The target is a DUF3168 domain-containing protein from an unclassified Maricaulis.

Target sequence: MSLPETHVREAITHMLEVSAEARSLFGSPLRLADAPGQRLAFPYLGWGRVQCRDRAAPDLDLIEVRQDLLVWDREDQIHQLTGQLRQILRRGTLPDLSPWVMMSLLPVFTDSFQTRRPQIRRGLIRFRALIASQEDIPT

Starting nanobody, numbered sequentially along its chain: EVQLQASGGGLVQAGGSLRLSCAASRSLSNFLRMGWYRQAPGKQRELVASISKFGIIDYPDSVKGRFAISRDNAENTVYLQMNSLKPEDTAVYYCNTQGFNGRQFWGQGTQVTVSS

In silico complex, binder last:
Amino acid sequence: MSLPETHVREAITHMLEVSAEARSLFGSPLRLADAPGQRLAFPYLGWGRVQCRDRAAPDLDLIEVRQDLLVWDREDQIHQLTGQLRQILRRGTLPDLSPWVMMSLLPVFTDSFQTRRPQIRRGLIRFRALIASQEDIPT
Amino acid sequence: EVQLQASGGGLVQAGGSLRLSCAASRSLSNFLRMGWYRQAPGKQRELVASISKFGIIDYPDSVKGRFAISRDNAENTVYLQMNSLKPEDTAVYYCNTQGFNGRQFWGQGTQVTVSS
Repeated sequence: MSLPETHVREAITHMLEVSAEARSLFGSPLRLADAPGQRLAFPYLGWGRVQCRDRAAPDLDLIEVRQDLLVWDREDQIHQLTGQLRQILRRGTLPDLSPWVMMSLLPVFTDSFQTRRPQIRRGLIRFRALIASQEDIPT
Repeated sequence: EVQLQASGGGLVQAGGSLRLSCAASRSLSNFLRMGWYRQAPGKQRELVASISKFGIIDYPDSVKGRFAISRDNAENTVYLQMNSLKPEDTAVYYCNTQGFNGRQFWGQGTQVTVSS
């Protein structure tokens, strides 16, 4: 049984994998870091904070997932890069993630930071996803 | 936590073919991508072929048209068909997976030697 937050990551990753623009920016195969400090060529992606919350609704159990997507670059273009990434994901088509249904996946917050290393910038896009089990969806 | 068992290497004459196999200890649906890398003595490990869960396939120009990656989800196995082999393809070939969290797992290498 997979956790709902893994389906959010799968959905985001799918939208990036099928985007030629994302592959041009972040590589093919996509440069996706496992942990902070992993040595990958810039720019690269990683996962940040995740929060899950049960949301009861009439006749439907929803799970709200907030998932941060991180981007690192050595260039002084982190705001532009983060914005391009947001647009790619905003235009993307949600994949079929049976037995889960992703009711929505929206960017709700975007920011950028200077890291402890002054040459390295970090961008952040926070997504809010609403997920239901397909068993709970009226047909 | 993931074990990868690579096989199929060996000695082959130039122009010949080999098929490498990589069996995973977990369902292939758990991985974002699977692939093959190679490393010749004194060189860095380089990508040879990659296939994502979503069907995106990548090859470097050095093998494009000669190598084909495929997978069999029922057998949890990824294949690399290598045709028209050249002496410069001689290397240790490594199977690799990457999860959606970015974590990579590596199999043991299998030696491929192409004689002229």

All structures and binding effects here are computed predictions, not experimental measurements.

Does binding get worse or better with Leu32→Tyr in the binder's CDR1?

Prediction: Much better, and this mutant replaces the starting design as the reference. Tyrosine keeps leucine's packing against target Thr13 and Glu17 and adds hydrogen bonds to Glu17 and the Leu30 backbone. Binder Ser50, Ser52 and Lys53 also gain contacts, although Arg33 loses its salt bridge to target Glu17. A ring with a hydroxyl seems to suit this partly polar surface.

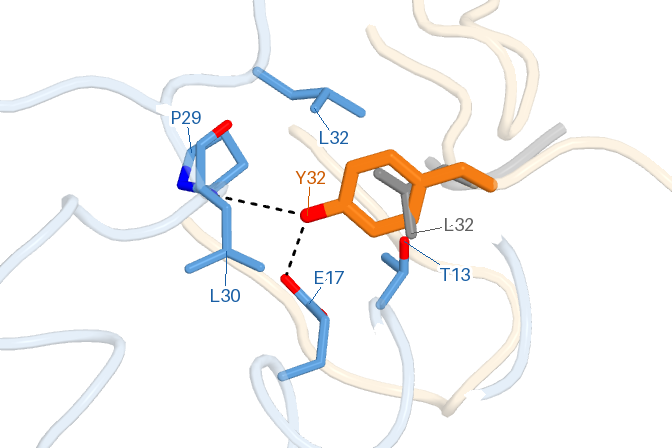
Leu32→Tyr near target Thr13, Glu17 and Leu30, with the old side chain gray, the new one orange and target residues blue. These views use one predicted model apiece and draw its polar contacts as dashes; the text goes by what most predictions agree on, which may be fewer bonds.

Does Asn101→His in CDR3 hurt binding?

Prediction: Yes, it hurts, so the reference stays. Both side chains only graze target Arg9, Ala33, Asp34 and Trp47. Binder Phe100 loses its packing on target Arg9 while Tyr32 gains packing on target Leu30, an exchange that does not clearly explain the decline.

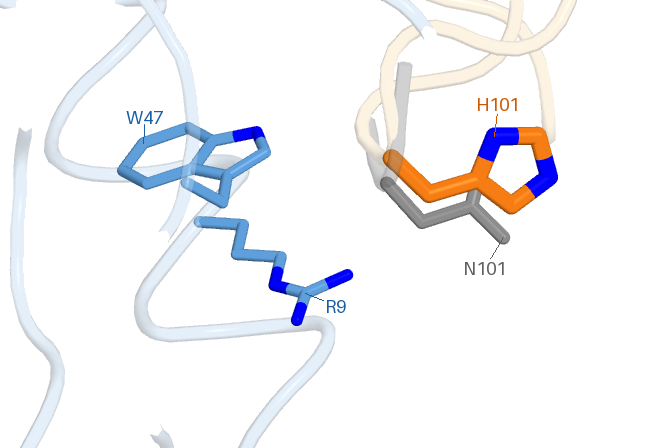
Asn101→His with target Arg9 and Trp47.

Does Asp58→Leu + Asn101→Thr + Gly102→Phe make the binder stick better?

Prediction: No, binding is far worse, and no reliable pose emerges. In the reference, binder Asp58 in CDR2 hydrogen-bonds to target Ser28, which a leucine side chain cannot do. Phenylalanine may also crowd the spot where binder Gly102 skims the target.

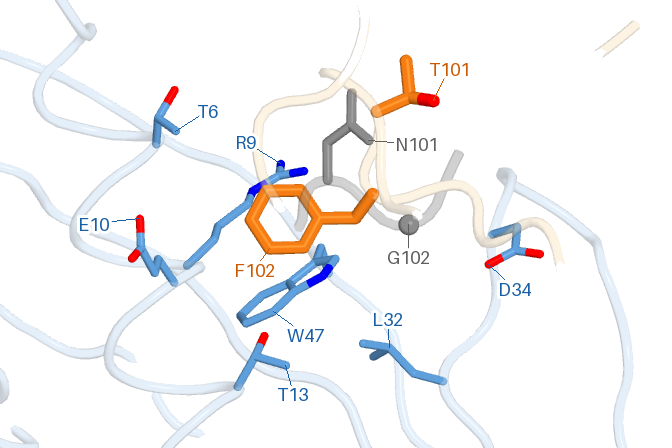
Gly102→Phe and Asn101→Thr with target Arg9, Leu32, Asp34 and Trp47.

Is Phe100→Gln + Asn101→Met + Arg103→Asn likely to harm binding?

Prediction: Yes, severely. Binder Phe100 lies against target Arg9, Glu10 and Thr13 and makes a backbone hydrogen bond to Trp47. Neither Gln100 nor Asn103 holds a steady contact, and although Met101 reaches target Arg9, the binder shifts and loses contacts with target Pro29 and Leu30. The ring may help seat CDR3.

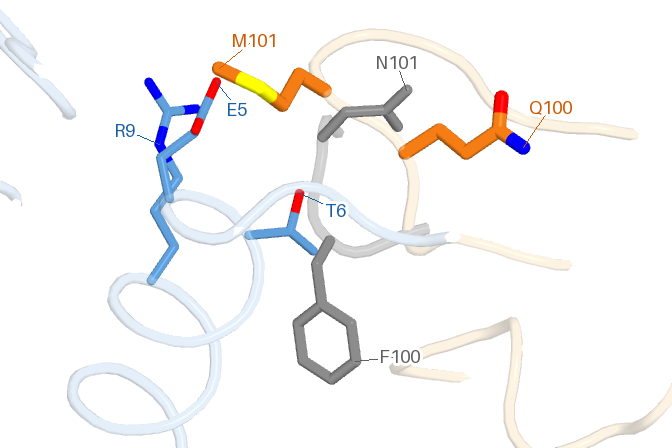
Phe100→Gln and Asn101→Met near target Thr6 and Arg9, with the old binder overlaid on the new pose.

True or false: with Ser50→Arg + Ile56→Leu + Phe100→Glu, the binder no longer binds as well as the reference.

Prediction: True, it binds far less well, and its placement is uncertain. Arginine may be too long where binder Ser50 meets target Pro29, and leucine reshapes a contact with target Glu17. Glutamate at 100 would put negative charge near target Glu10.

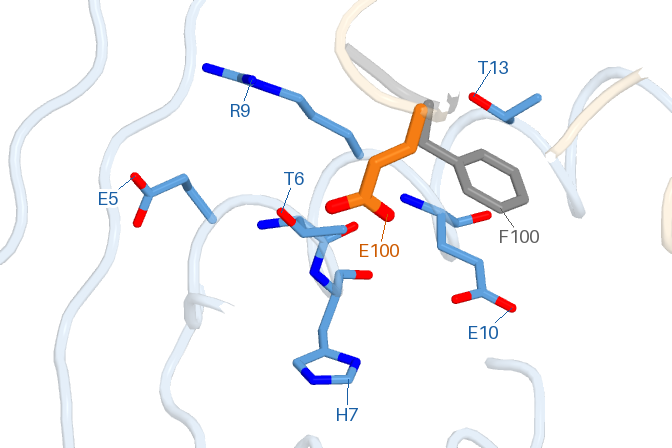
Phe100→Glu near target Arg9, Glu10 and Thr13, overlaid on the reference pose.

For Tyr32→Glu + Ser52→Asp + Phe54→Tyr, which way does binding move?

Prediction: Sharply downward, with no dependable pose. All three original residues touch target Glu17, binder Tyr32 and Ser52 through hydrogen bonds. Two new carboxylates there would probably repel it, obscuring any effect of the added hydroxyl at 54.

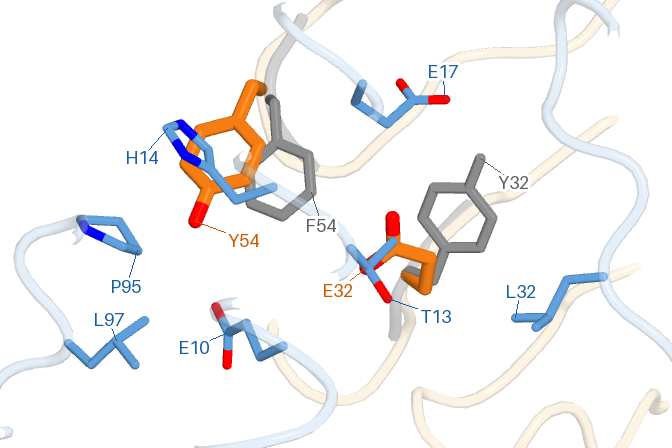
Phe54→Tyr and Tyr32→Glu near target Thr13, His14 and Glu17, overlaid on the reference pose.

Is binding worse or better with Ser50→Thr + Phe100→Asn + Gly102→Ser?

Prediction: Worse. Binder Asn100 still touches target Arg9 and hydrogen-bonds to Thr13, but the Glu10 packing and Trp47 bond are gone. Thr50 loses hold of target Pro29, and Ser102 only brushes target Asp34. The pose shifts, suggesting that one new polar contact cannot make up for the lost ones.

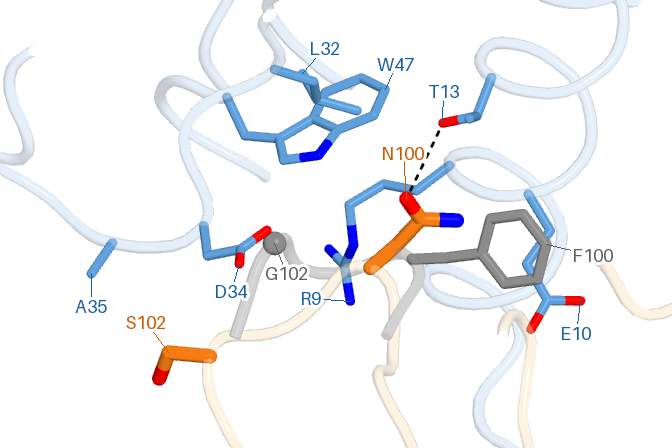
Phe100→Asn and Gly102→Ser with target Arg9, Thr13, Asp34 and Trp47.

Does Phe54→Val + Phe100→Tyr + Gln104→Phe hurt binding?

Prediction: Yes, badly, and the model cannot settle on a complex. Valine offers less surface than binder Phe54, which spans target Glu10, Thr13, His14 and Glu17. The other substitutions alter residues that contact target Trp47 and Asp34, so the cause cannot be singled out.

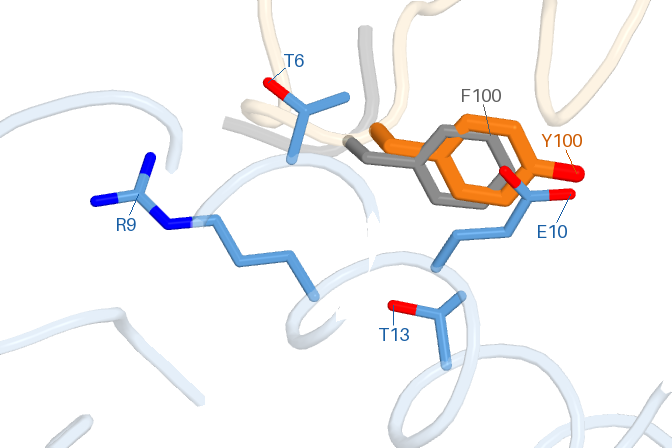
Phe100→Tyr with target Thr6, Arg9, Glu10 and Thr13.

Would Lys53→Arg + Ile56→Leu + Phe100→Tyr improve the binder's grip?

Prediction: No, it weakens greatly, leaving no trustworthy pose. Each substitution looks conservative, and arginine keeps the charge that pairs binder Lys53 with target Glu10. Shape may matter as much as chemical class along this helix.

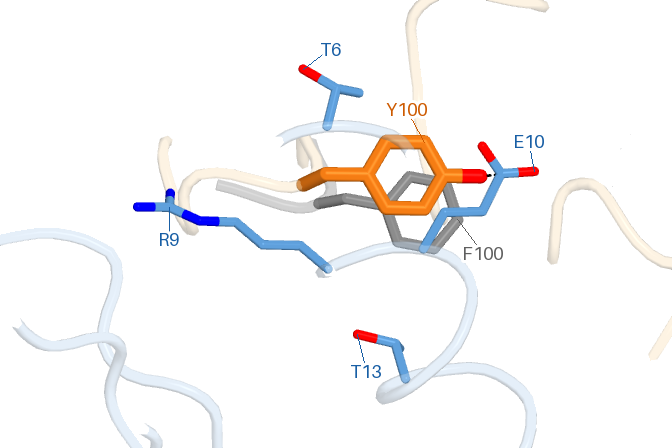
Phe100→Tyr beside target Arg9, Glu10 and Thr13.

Is Ile56→Thr + Asp58→Glu + Asn101→Phe likely to be harmful?

Prediction: Yes, very harmful, with no clear binding mode. Threonine trims the side chain resting on target Glu17, and the longer glutamate may miss binder Asp58's bond to target Ser28. Phenylalanine adds bulk at a lightly engaged CDR3 position.

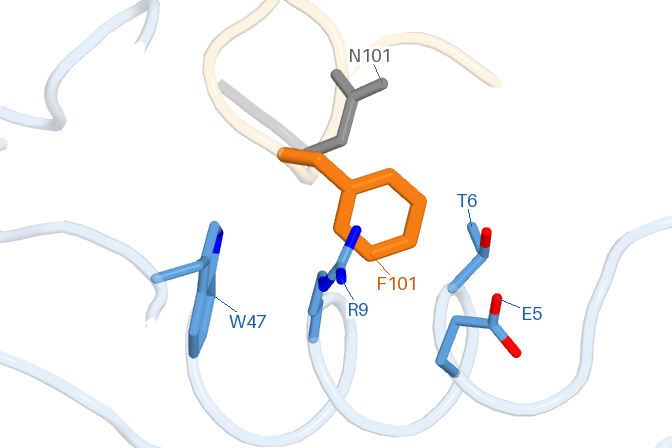
Asn101→Phe near target Thr6, Arg9 and Trp47, overlaid on the reference pose.

True or false: Lys53→Ser + Asp58→Tyr + Phe100→Tyr binds less well than the reference.

Prediction: True, by a wide margin, and the pose is unresolved. Serine cannot form the salt bridge to target Glu10, and tyrosine is much larger than the aspartate beside target Ser28. Binder Tyr100 again accompanies a large loss, but it has not been tested alone.

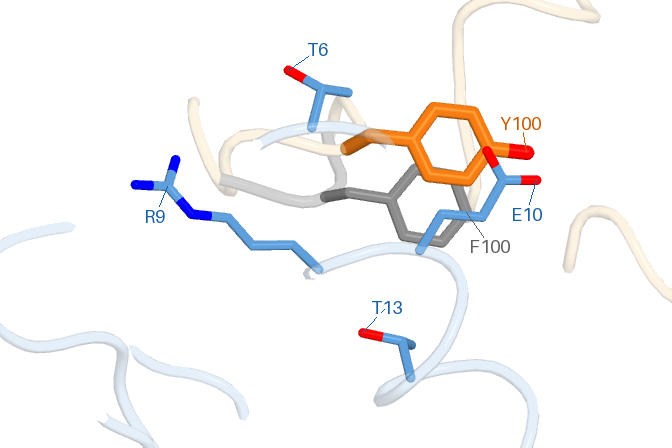
Phe100→Tyr near target Arg9, Glu10 and Thr13, overlaid on the reference pose.

In which direction does Phe54→Arg + Ile56→Arg + Asn101→Val change binding?

Prediction: Steeply downward, without a credible pose. Arginines might seem good partners for target Glu10 and Glu17, but they replace two hydrophobic side chains resting on the helix. That packing may be worth more than added charge, though the effect of binder Val101 is unknown.

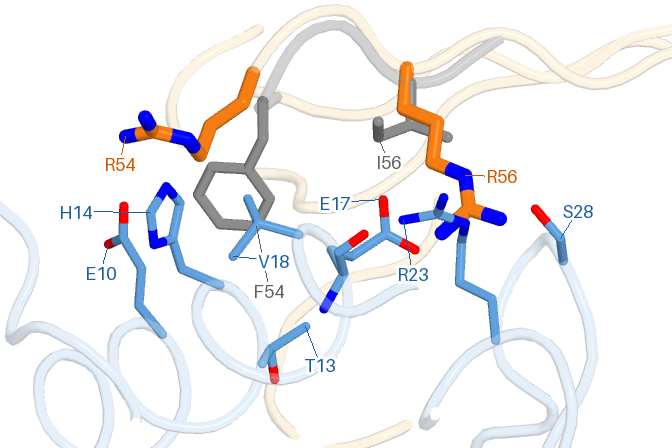
Phe54→Arg and Ile56→Arg near target Glu10, His14 and Glu17, overlaid on the reference pose.

Does binding get worse or better with Ile56→Val + Gly99→Thr + Asn101→His?

Prediction: Better, and all three substitutions enter the reference. Binder His101 now packs against and hydrogen-bonds to target Thr6 and Arg9. Val56 keeps the contact with target Glu17, Thr99 only grazes target Leu32, and binder Asp58 comes near the like-charged Glu17. Since histidine alone was unfavorable, its companions may help position it.

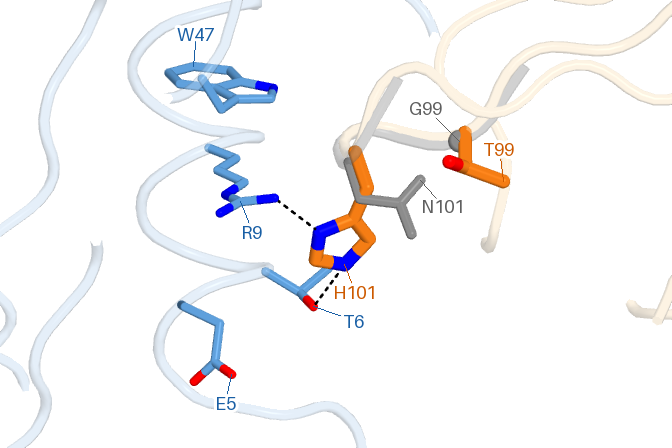
Asn101→His and Gly99→Thr with target Thr6, Arg9 and Trp47.

Does Ser50→Gly + Phe54→Leu + Val56→Ile hurt binding?

Prediction: Yes, greatly, and the binder has no well-defined position. Glycine removes the side chain touching target Pro29, while leucine changes the fit along the helix. Binder Ile56 was tolerated earlier, so the other two are likelier suspects.

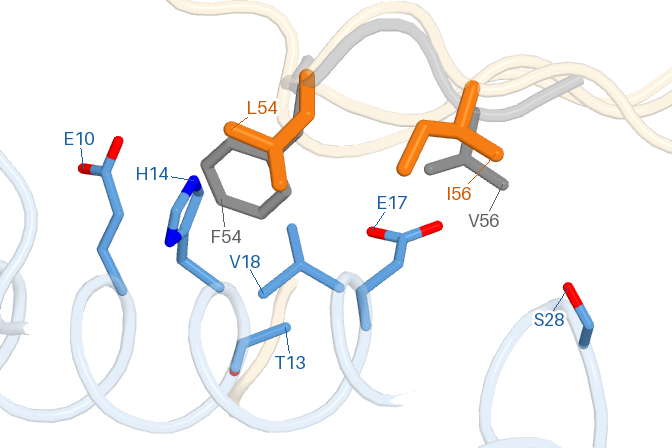
Phe54→Leu and Val56→Ile near target Thr13, His14 and Glu17, overlaid on the reference pose.

Does Ser52→Glu make the binder stick better?

Prediction: No, this single substitution makes binding far worse and leaves no reliable pose. Binder Ser52 hydrogen-bonds to target Glu17. A longer, negatively charged side chain probably both crowds and repels that partner.

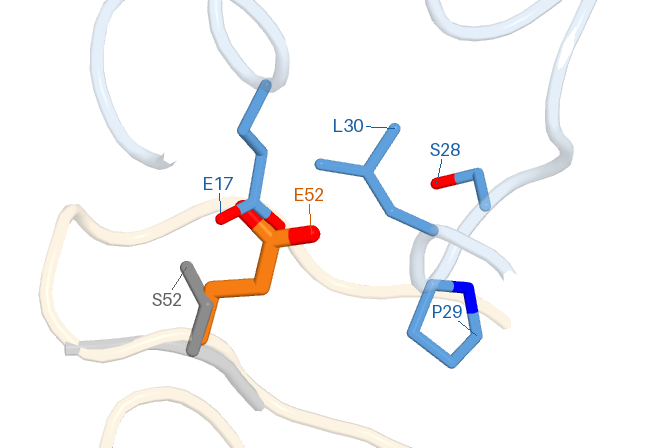
Ser52→Glu near target Glu17, Ser28 and Pro29, overlaid on the reference pose.

Is Ser52→Leu + Asp58→Asn + His101→Leu likely to harm binding?

Prediction: Yes, severely, with no convincing complex. The leucines cannot reproduce the side-chain hydrogen bonds to target Glu17, Thr6 and Arg9. Asparagine would remove a negative charge near target Glu17, but any such benefit fails to rescue the mutant.

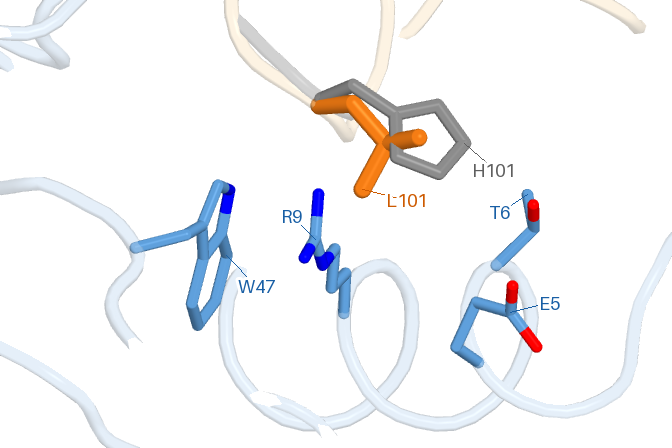
His101→Leu near target Thr6, Arg9 and Trp47, overlaid on the reference pose.

True or false: with Phe54→Ile + Thr99→Asp + Gly102→Ala, the binder falls behind the reference.

Prediction: False, it binds better and becomes the reference. Binder Ile54 keeps target His14 and Glu17 but gives up Glu10 and Thr13, and Asp99 makes no lasting contact. Ala102 now packs against target Leu32, and binder Asp58 is no longer close to target Glu17. These two changes could explain the gain, but no substitution is isolated.

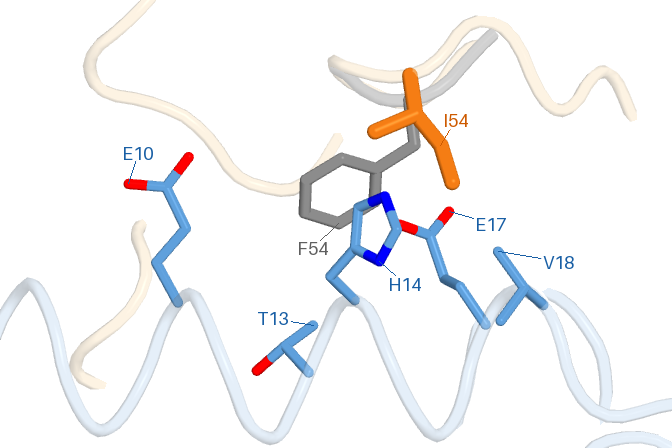
Phe54→Ile with target Glu10, Thr13, His14 and Glu17.

For Tyr32→Met + Ser52→Tyr + Ala102→Leu, which way does binding move?

Prediction: Far downward, with an uncertain pose, so the reference stays. Methionine lacks the hydroxyl that probably links binder Tyr32 to the target Leu30 backbone. The larger residues at 52 and 102 may not fit against target Glu17 and Leu32.

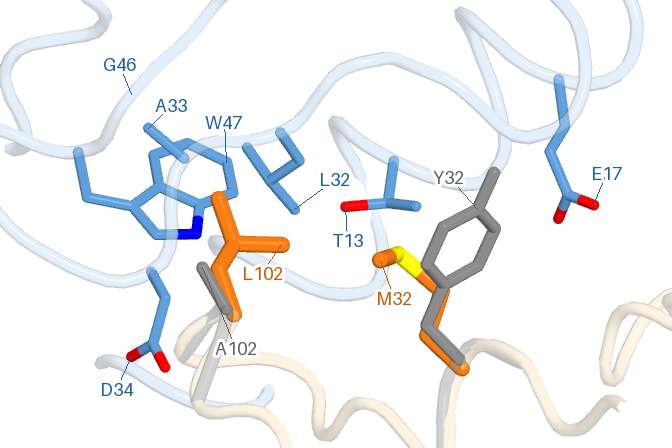
Tyr32→Met and Ala102→Leu near target Thr13, Glu17, Leu32 and Trp47, overlaid on the reference pose.

The best design carries Leu32→Tyr + Phe54→Ile + Ile56→Val + Gly99→Asp + Asn101→His + Gly102→Ala. It has a confidently modelled interface and is predicted to bind far better than the start.

Final sequence: EVQLQASGGGLVQAGGSLRLSCAASRSLSNFYRMGWYRQAPGKQRELVASISKIGVIDYPDSVKGRFAISRDNAENTVYLQMNSLKPEDTAVYYCNTQDFHARQFWGQGTQVTVSS

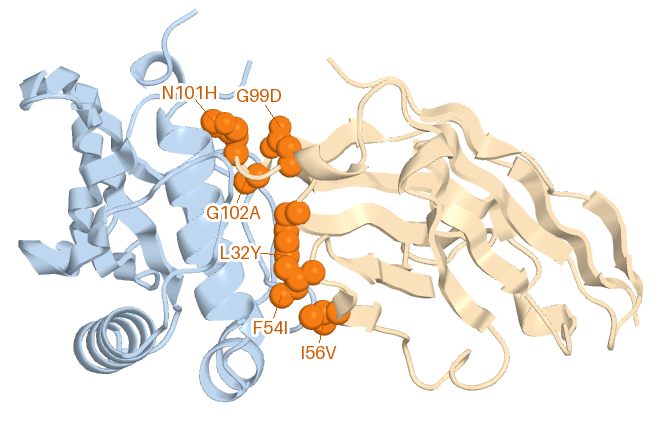
The final complex, with the target pale blue, the binder pale orange and side chains that differ from the start as orange spheres.

Against this target, the predictions favor a binder that covers the helix from Thr6 to Glu17 and the loop from Ser28 to Asp34. The clearest preference is tyrosine at binder position 32, packing on the helix and bonding to the target Leu30 backbone. In CDR2, they favor small Ser50 against target Pro29, a small hydrogen-bond donor at 52 for Glu17, lysine at 53 for Glu10, isoleucine or phenylalanine at 54 against His14 and Glu17, and aspartate at 58 for Ser28. Binder Arg33 and framework Leu47 also rest on target Pro29.

In CDR3, they favor phenylalanine at 100 against the helix, a small residue at 102 against target Leu32, and histidine at 101 for target Thr6 and Arg9, though only alongside the changes at 56 and 99. Binder Gln98 and Gln104 add hydrogen bonds to the target loop.

The predictions argue most directly against glutamate at 52. They also discourage acid at 32, bulk at 50, 52 or 102, and replacing Lys53, Asp58 or Phe100, but those cautions come from combined substitutions and are less certain.